Interviewer: The target is the biotin carboxyl carrier protein subunit of an archaeal acetyl-CoA carboxylase.

Target sequence: MSETRKIIVNGTEYEVELEGEGTSWKATVEGKTFEIEMPDAPPAPKQRRSGGGKKKKSGTVSANIPGKVVTVEVSEGDEVSEGQVILILEAMKMQNEIQAPVSGTVISVHCDEGEAIEANVPLVVIEPVQQPDVED

Starting minibinder: GPGPPPYRIDIGGSLESIYEQLARILRELAEAEGLSEEEFERMARELMRFMREMREEDLSEEERRRRILLFLARQFVFAISAARNR

Computed backbone of the complex, before any changes:
Amino acid sequence: MSETRKIIVNGTEYEVELEGEGTSWKATVEGKTFEIEMPDAPPAPKQRRSGGGKKKKSGTVSANIPGKVVTVEVSEGDEVSEGQVILILEAMKMQNEIQAPVSGTVISVHCDEGEAIEANVPLVVIEPVQQPDVED
Amino acid sequence: GPGPPPYRIDIGGSLESIYEQLARILRELAEAEGLSEEEFERMARELMRFMREMREEDLSEEERRRRILLFLARQFVFAISAARNR
């Protein structure tokens, strides 16, 4: 399957040619082709690993850009699941629901509703649940 | 006319201006392809990571342009693929 999208950068039009299907795609931009691999399902765990994962997500939640805390949905001591909304951040005129990156227990909250925050400041710290030896 | 209108970005300004414009483009893309809130949030997280990488490097305008084009190409692939799996 082939599709084309156009992007105007500083008034100059560029074409992005997209070719692929399923999880294997190629994009051509300015005559150069690069490969793109996509999962064939929503982002949910598909397979368990017995160990050796490169790294686990940190339980520390921060923003990559400055913004304003709109709502804090959790308190210290709360248990959260991966994907659970823990705060809402307005950044660059866009409200985002910030989800827990891991399941675990909230051990600290470093922000308040209405607070302006800077990039890379810890907002919520979650202690991840560690169950690597649980057998199904 | 036929075909989707092009996405527009001006990269001559600050990284904050670029971020705002890319976020708008991702919202428009998500709406055009009917993406779920979860799918949009994935693109937003990728944008935040991308902008961090851009801030950490001293890039020429040409290098910025190339990185932005490649970033958007990845988001186009994601959005089209997600829409087809629906």
């Amino acid at each position: 399957m082939s599709e084309t999208r156009k992007i105007i950068v500083n008034g100059t039009e560029y074409e992005v040619e997209l070719e692929g299907e399923g999880t294997s795609w190629k994009a051509t931009v300015e005559g150069k082709t690069f490969e793109i691999e996509m999962p064939d399902a929503p982002p949910a765990p598909k397979q368990r690993r017995s160990g050796g994962g490169k790294k686990k997500k940190s339980g520390t939640v921060s923003a990559n850009i400055p913004g304003k805390v709109v709502t804090v949905e959790v308190s210290e001591g709360d248990e959260v699941s991966e994907g659970q909304v823990i705060l809402i951040l307005e950044a660059m005129k866009m409200q985002n629901e910030i989800q827990a990156p891991v399941s675990g227990t909230v051990i600290s909250v470093h922000c308040d509703e209405g607070e302006a925050i800077e990039a890379n400041v810890p907002l919520v710290v979650i202690e991840p649940v560690q169950q690597p030896d649980v057998e199904d | 006319g036929p075909g989707p209108p092009p996405y527009r970005i001006d990269i001559g300004g600050s990284l904050e201006s670029i971020y705002e414009q890319l976020a708008r483009i991702l919202r428009e893309l998500a709406e055009a392809e009917g993406l779920s809130e979860e799918e949009f949030e994935r693109m937003a997280r990728e944008l935040m990571r991308f902008m961090r990488e851009m801030r950490e490097e001293d890039l020429s305008e040409e290098e910025r342009r190339r990185r932005i084009l490649l970033f958007l190409a990845r988001q186009f692939v994601f959005a089209i693929s997600a829409a087809r799996n629906r």

Designer: All structures and binding outcomes here are computer predictions, not measurements.

Interviewer: Binder E33, in helix 1, forms a salt bridge with target R5. What does E33Q do?

Designer: Predicted binding stays about the same, so the parent stands. Neutral glutamine only grazes R5, suggesting that the charge pair contributes little.

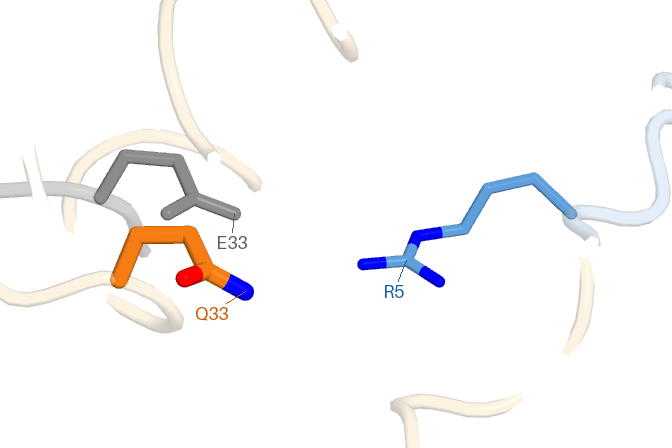
E33Q beside target R5, with the old side chain gray, the new one orange and target residues blue. Throughout, dashed lines are the polar contacts of just the one model drawn; the text counts only contacts that most of the models share.

Interviewer: Binder R42, in helix 2, brushes target M38 and P39. What about R42E?

Designer: Reversing the charge makes no appreciable predicted difference. E42 rests against target P43, and the site seems to accept either charge. The parent stays.

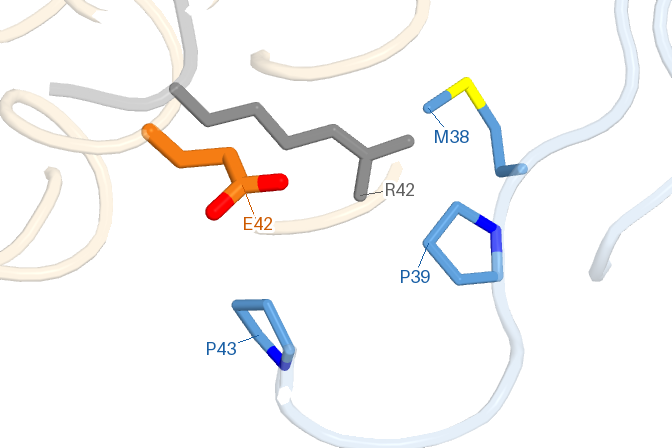
R42E with target M38, P39 and P43.

Interviewer: In the same helix, R52 just reaches target N64. And R52H?

Designer: Binding is predicted to hold level, and the mutation isn't kept. Histidine finds no stable partner, but there was probably little to lose.

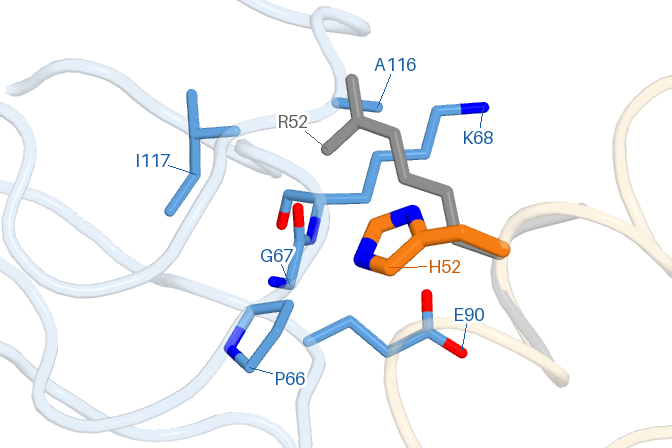
R52H near target P66, E90 and I117, with the old binder overlaid on the new pose.

Interviewer: Take R8P, R66Q and F76L together. Binder R8, in the strand, lies against target I8. In helix 3, R66 pairs with target E30 near the like-charged K32, and F76 contacts target R5, I7, V16 and L18.

Designer: This variant is predicted to impair binding and is dropped. P8 hardly reaches target I8, Q66 gives up the salt bridge, and L76 loses target I7 and V16. Leucine may underfill that largely hydrophobic patch, though the mutations can't be judged separately.

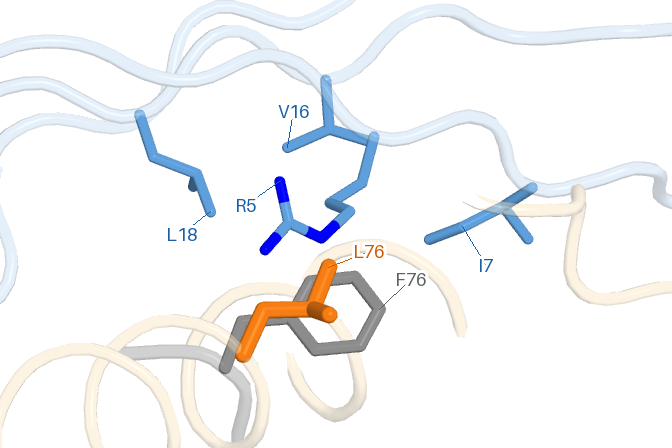
F76L with target R5, I7, V16 and L18.

Interviewer: Binder S81, in helix 3, lightly touches target G22, W25 and M38. How does S81Y fare?

Designer: It is predicted to improve binding and becomes the parent. Tyrosine settles against target G22 and M38, probably covering surface that serine is too small to reach. The pose also shifts, bringing binder A44 onto target M92 and binder V77 onto target L18.

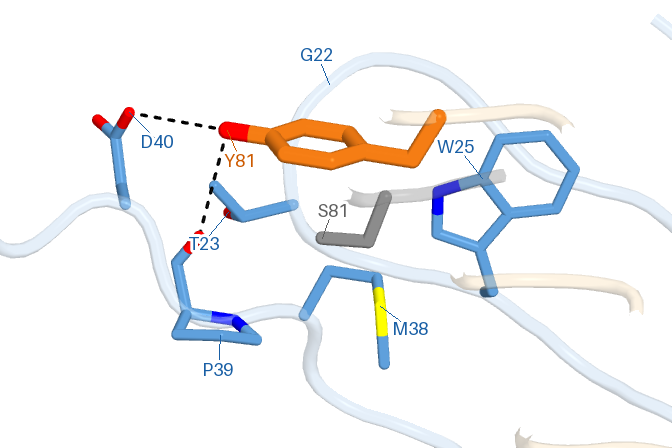
S81Y with target G22, W25, M38 and their neighbors.

Interviewer: Binder I9 makes backbone hydrogen bonds to target I8 and N10, and lies against target V9. What happens with I9H?

Designer: The model predicts severely impaired binding, so the parent stays. No reliable pose emerges, leaving the new contacts unknown. Plausibly, a polar ring fits poorly against valine and unsettles the pairing between binder and target strands.

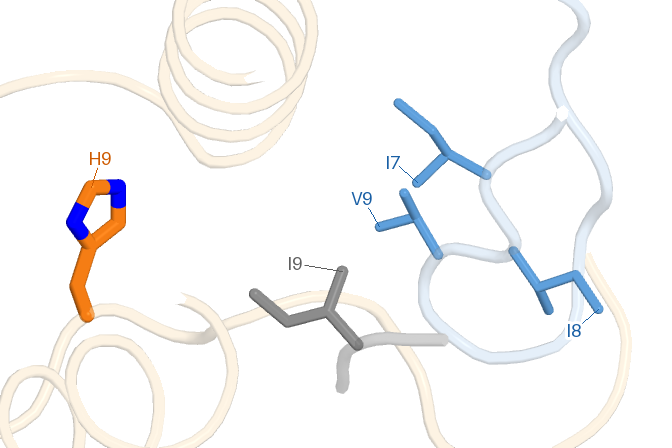
I9H laid onto the parent's pose, beside target I7, I8 and V9.

Interviewer: What about R8P with L70M and V77A? Binder R8 rests on target I8. In helix 3, L70 meets target F34, and V77 meets target L18, W25, I36 and M38.

Designer: Together they are predicted to improve binding, and all three are carried forward. P8 skims target I8, M70 keeps F34, and A77 retains only W25. In the shifted pose, binder Y19 hydrogen-bonds to target M92's backbone, and binder R74 reaches target F34. A smaller residue at 77 might let the helix seat differently, but no mutation can be credited alone.

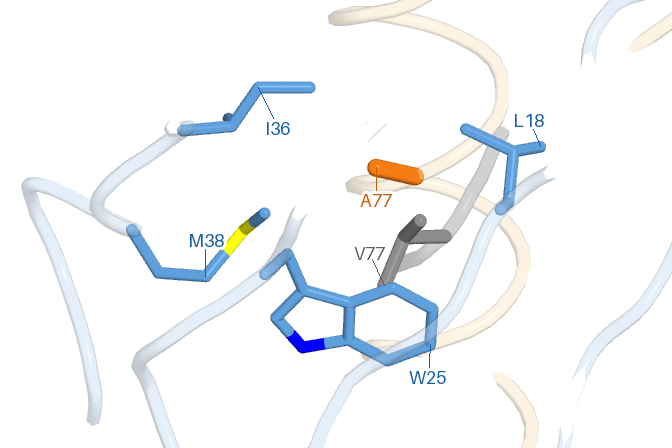
V77A with target L18, W25, I36 and M38.

Interviewer: Binder R45, in helix 2, has no consistent target partner. Does R45V matter?

Designer: Predicted binding is essentially unchanged, as is the parent. Valine grazes target P66, presumably too lightly to count.

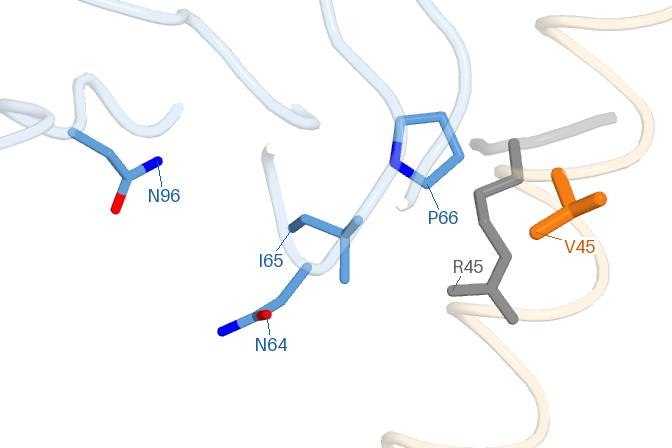
R45V with target N64, I65, P66 and N96.

Interviewer: E56, further along that helix, also lacks a partner. And E56K?

Designer: No real change is predicted, and it isn't adopted. Lysine stays clear of the target too, which likely makes the charge immaterial.

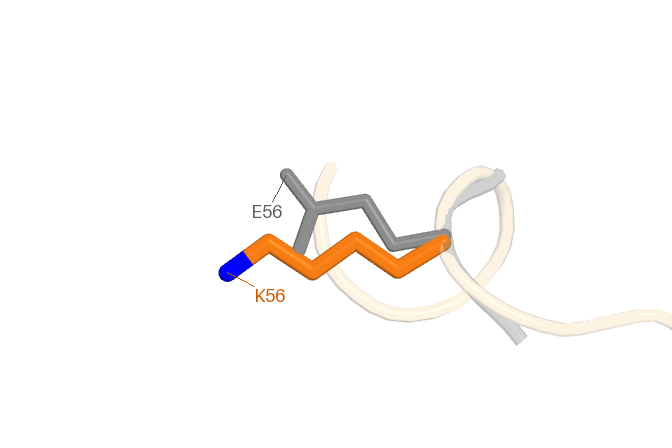
E56K, with the old binder overlaid on the new pose and no target residue close enough to draw.

Interviewer: Consider D10N, R52M and R55A. Binder D10, in the loop after the strand, brushes target N10, while R52 and R55 in helix 2 hold no steady contacts in this parent.

Designer: The combination is predicted to impair binding sharply and is discarded. The asparagine still brushes target N10, M52 lies against target I65 and N96, and A55 grazes I65. Meanwhile binder Y19 and F40 lose target M92 and M94, respectively. The new contacts may displace better ones, but the responsible mutation is unclear.

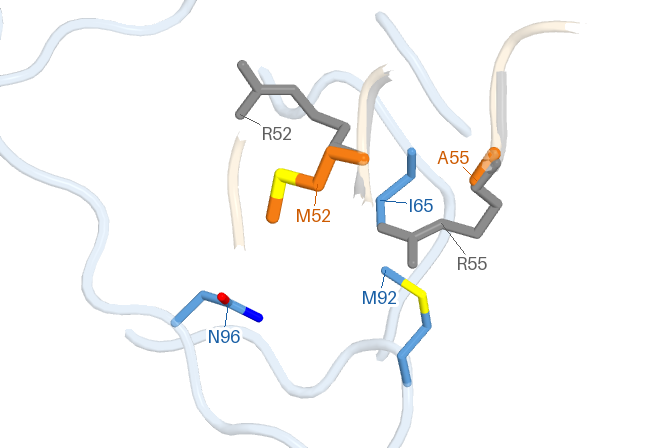
R52M and R55A near target I65, M92 and N96, with the old binder overlaid on the new pose.

Interviewer: What of G1S, S17E and E56K? These sit at the binder's N terminus, in helix 1 and in helix 2, none with a lasting target contact.

Designer: The prediction is about even, so the parent remains. The replacements don't engage the target either, which probably explains it.

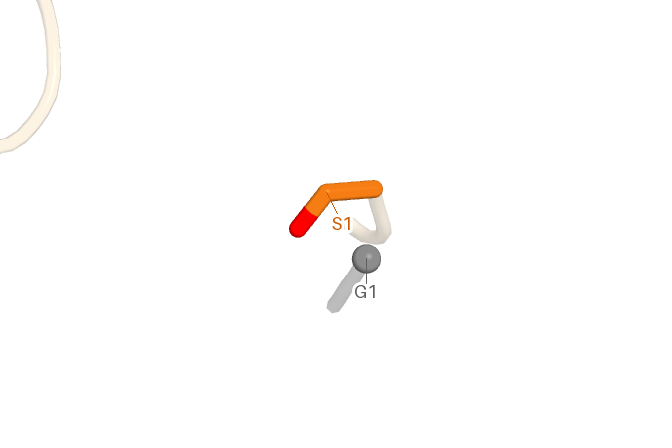
G1S, with the old binder overlaid on the new pose and no target residue within drawing range.

Interviewer: Binder F76 sits against target R5, I7, V16 and L18. What does F76W do?

Designer: Tryptophan is predicted to impair binding and isn't kept. It loses target L18, while binder Y7 loses its backbone hydrogen bond to target K6 and binder L69 leaves target I7. The larger ring seems to fit poorly and disturb the neighboring strand pairing.

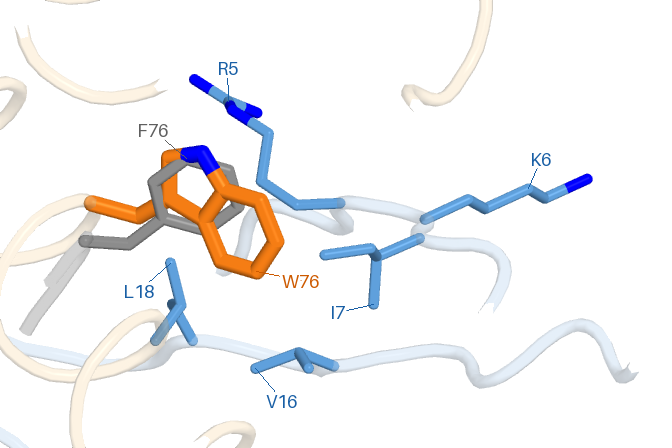
F76W with target R5, K6, I7, V16 and L18.

Interviewer: How about R42Y, F76T and Y81Q? Binder R42 now rests on target P39, F76 occupies that same patch, and Y81 covers target G22, T23, W25 and M38.

Designer: A large drop in binding is predicted, and the parent stands. Y42 only skims target M38 and P39, and T76 loses target I7 and V16. Q81 hydrogen-bonds to target G22's backbone but leaves T23 and M38. Trading the helix 3 rings for smaller polar groups likely sacrifices hydrophobic packing, though the effects aren't separated.

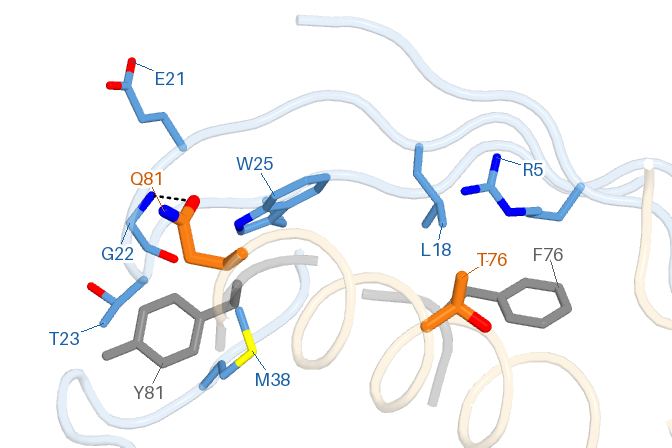
Y81Q and F76T with target R5, L18, G22, W25, M38 and their neighbors.

Interviewer: Take L69K, L72V and N85Y, all in helix 3. L69 touches target I7, Y14 and V29, L72 touches target I7, and N85 touches target P43.

Designer: This set is predicted to impair binding greatly and is rejected. K69 gains a salt bridge to target E30 but leaves V29, V72 keeps target I7, and Y85 moves to target P42. The pose changes, breaking binder Y7's bond to target K6 and binder Y19's hold on target M92. Putting lysine among hydrophobic residues is a plausible cause, though it isn't isolated.

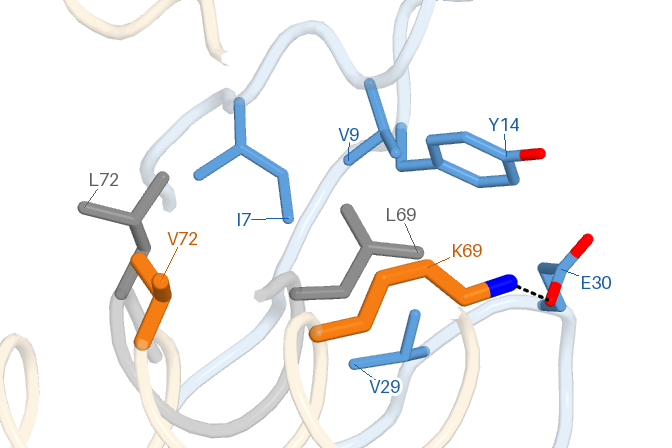
L69K and L72V with target I7, V9, Y14, V29 and E30.

Interviewer: And E41I, R65G and F78W? Binder E41, in helix 2, grazes target Q95 and N96. In helix 3, R65 lies on target V9 and Y14 and pairs with E30, while F78 meets target M38.

Designer: Binding is predicted to be impaired, so none is kept. I41 contacts target N64 and W78 retains target M38, but G65 loses all of arginine's contacts. That loss, along with glycine's tendency to loosen helices, is my suspicion, but the other mutations could contribute.

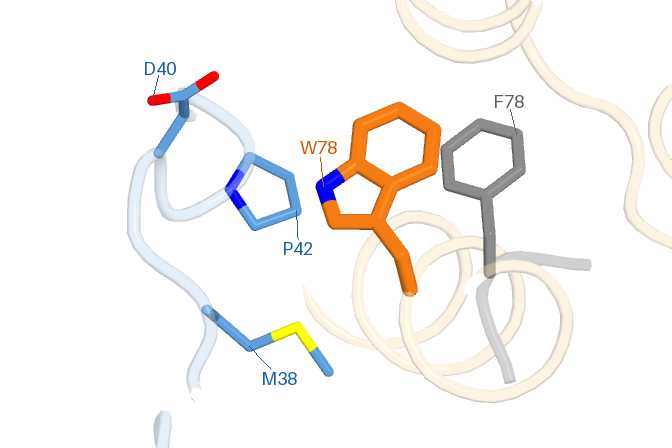
F78W with target M38, D40 and P42.

Interviewer: Consider Y19F, A44M and I80A. Binder Y19, in helix 1, rests on target M92 and hydrogen-bonds to its backbone. A44 in helix 2 touches target M94, and I80 in helix 3 touches target E3, R5 and W25.

Designer: The predicted effect is impaired binding, leaving the parent in place. The pose moves, F19 and M44 come away from the target, and A80 keeps only target W25. Reduced packing at both sites could explain it, without singling out a mutation.

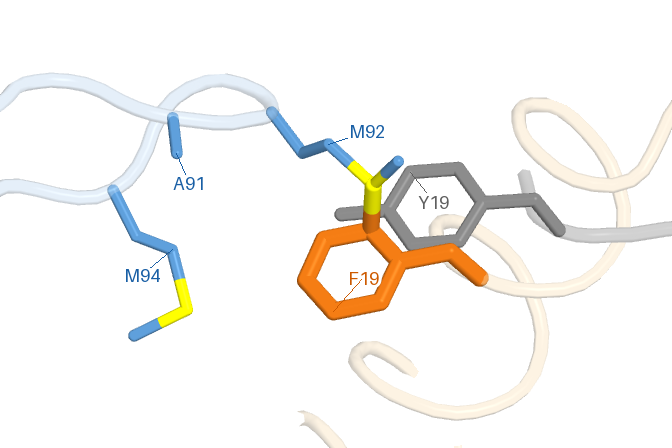
Y19F with target A91, M92 and M94.

Interviewer: F76Y adds a hydroxyl to the binder ring that contacts target R5, I7, V16 and L18. What follows?

Designer: It is predicted to impair binding, so phenylalanine stays. Y76 loses target V16 and L18, and binder Y7 loses its backbone bonds to target K6 and I8. Taken with the other replacements here, this suggests a site selective for both shape and nonpolar character.

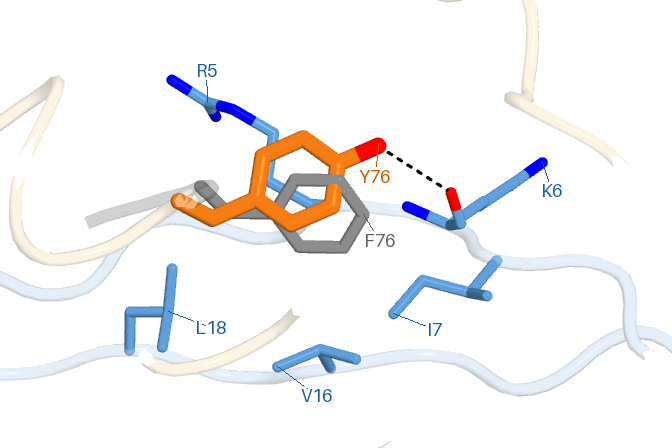
F76Y with target R5, K6, I7, V16 and L18.

Interviewer: What about G1S alone, at the binder's terminus, where glycine has no target partner?

Designer: Predicted binding holds steady, and the parent is retained. Serine finds no partner either. Binder Y19's hydrogen bond to target M92 disappears, hinting that this bond is dispensable.

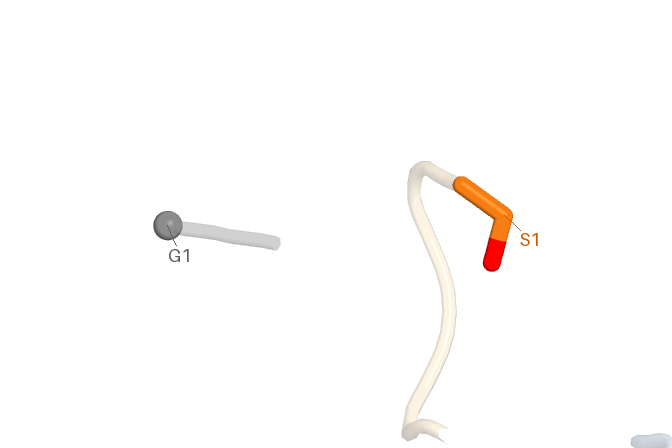
G1S, with the old binder overlaid on the new pose and no target residue near enough to show.

Interviewer: Binder F78, in helix 3, lies against target M38. How does F78N fare?

Designer: The model predicts that it impairs binding, and it is set aside. Asparagine contacts target P39 instead, and binder F76 loses target L18. A small polar group is probably a poor substitute for a ring against methionine.

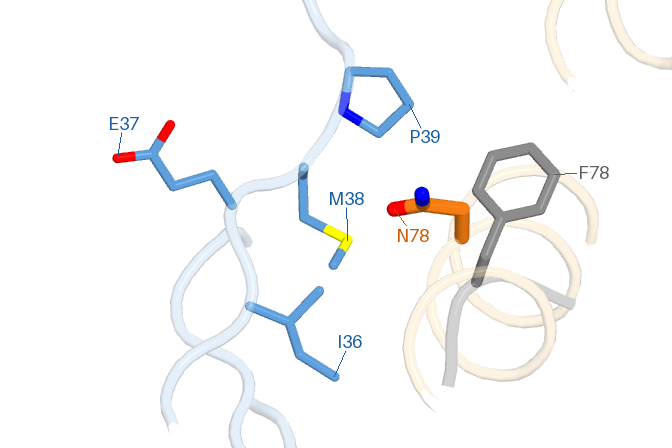
F78N with target I36, E37, M38 and P39.

Interviewer: Which design comes out best overall?

Designer: The one carrying R8P, L70M, V77A and S81Y. It is predicted to bind far better than the start, with a confidently modelled interface.

Final sequence: GPGPPPYPIDIGGSLESIYEQLARILRELAEAEGLSEEEFERMARELMRFMREMREEDLSEEERRRRILMFLARQFAFAIYAARNR

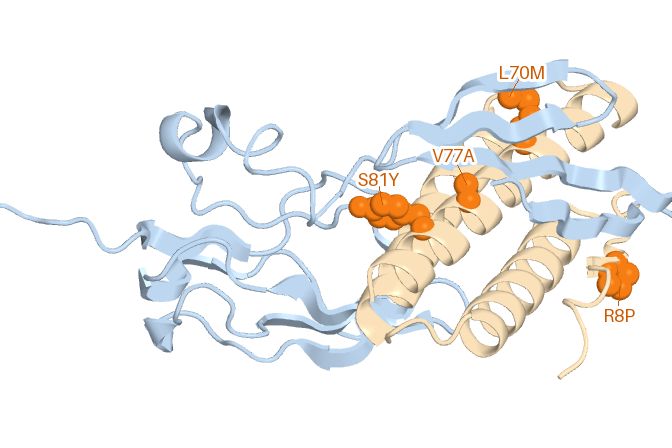
The final complex, with the target pale blue, the binder pale orange and side chains that differ from the start as orange spheres.

Interviewer: What does this target want from a binder?

Designer: The predictions favor a strand paired with the target's own, with a hydrophobic helix alongside. Binder Y7 and I9 supply the backbone bonds along target K6 to N10, and isoleucine suits position 9 far better than histidine.

On helix 3, they favor phenylalanine at 76 against target I7, V16 and L18, tyrosine at 81 over target G22 and M38, and a large nonpolar ring at 78, also against M38. Support for the rest comes from combined mutations: proline at 8, methionine at 70, alanine at 77, and keeping R65, L69 and I80. Binder Y19 and F40 add packing on target M92 and M94.

They disfavor reshaping position 76, putting polar groups into the hydrophobic contacts, and disturbing the strand pairing. Charge changes at binder 33, 42 and 56 make little predicted difference, and a new salt bridge or hydrogen bond doesn't appear to make up for lost packing.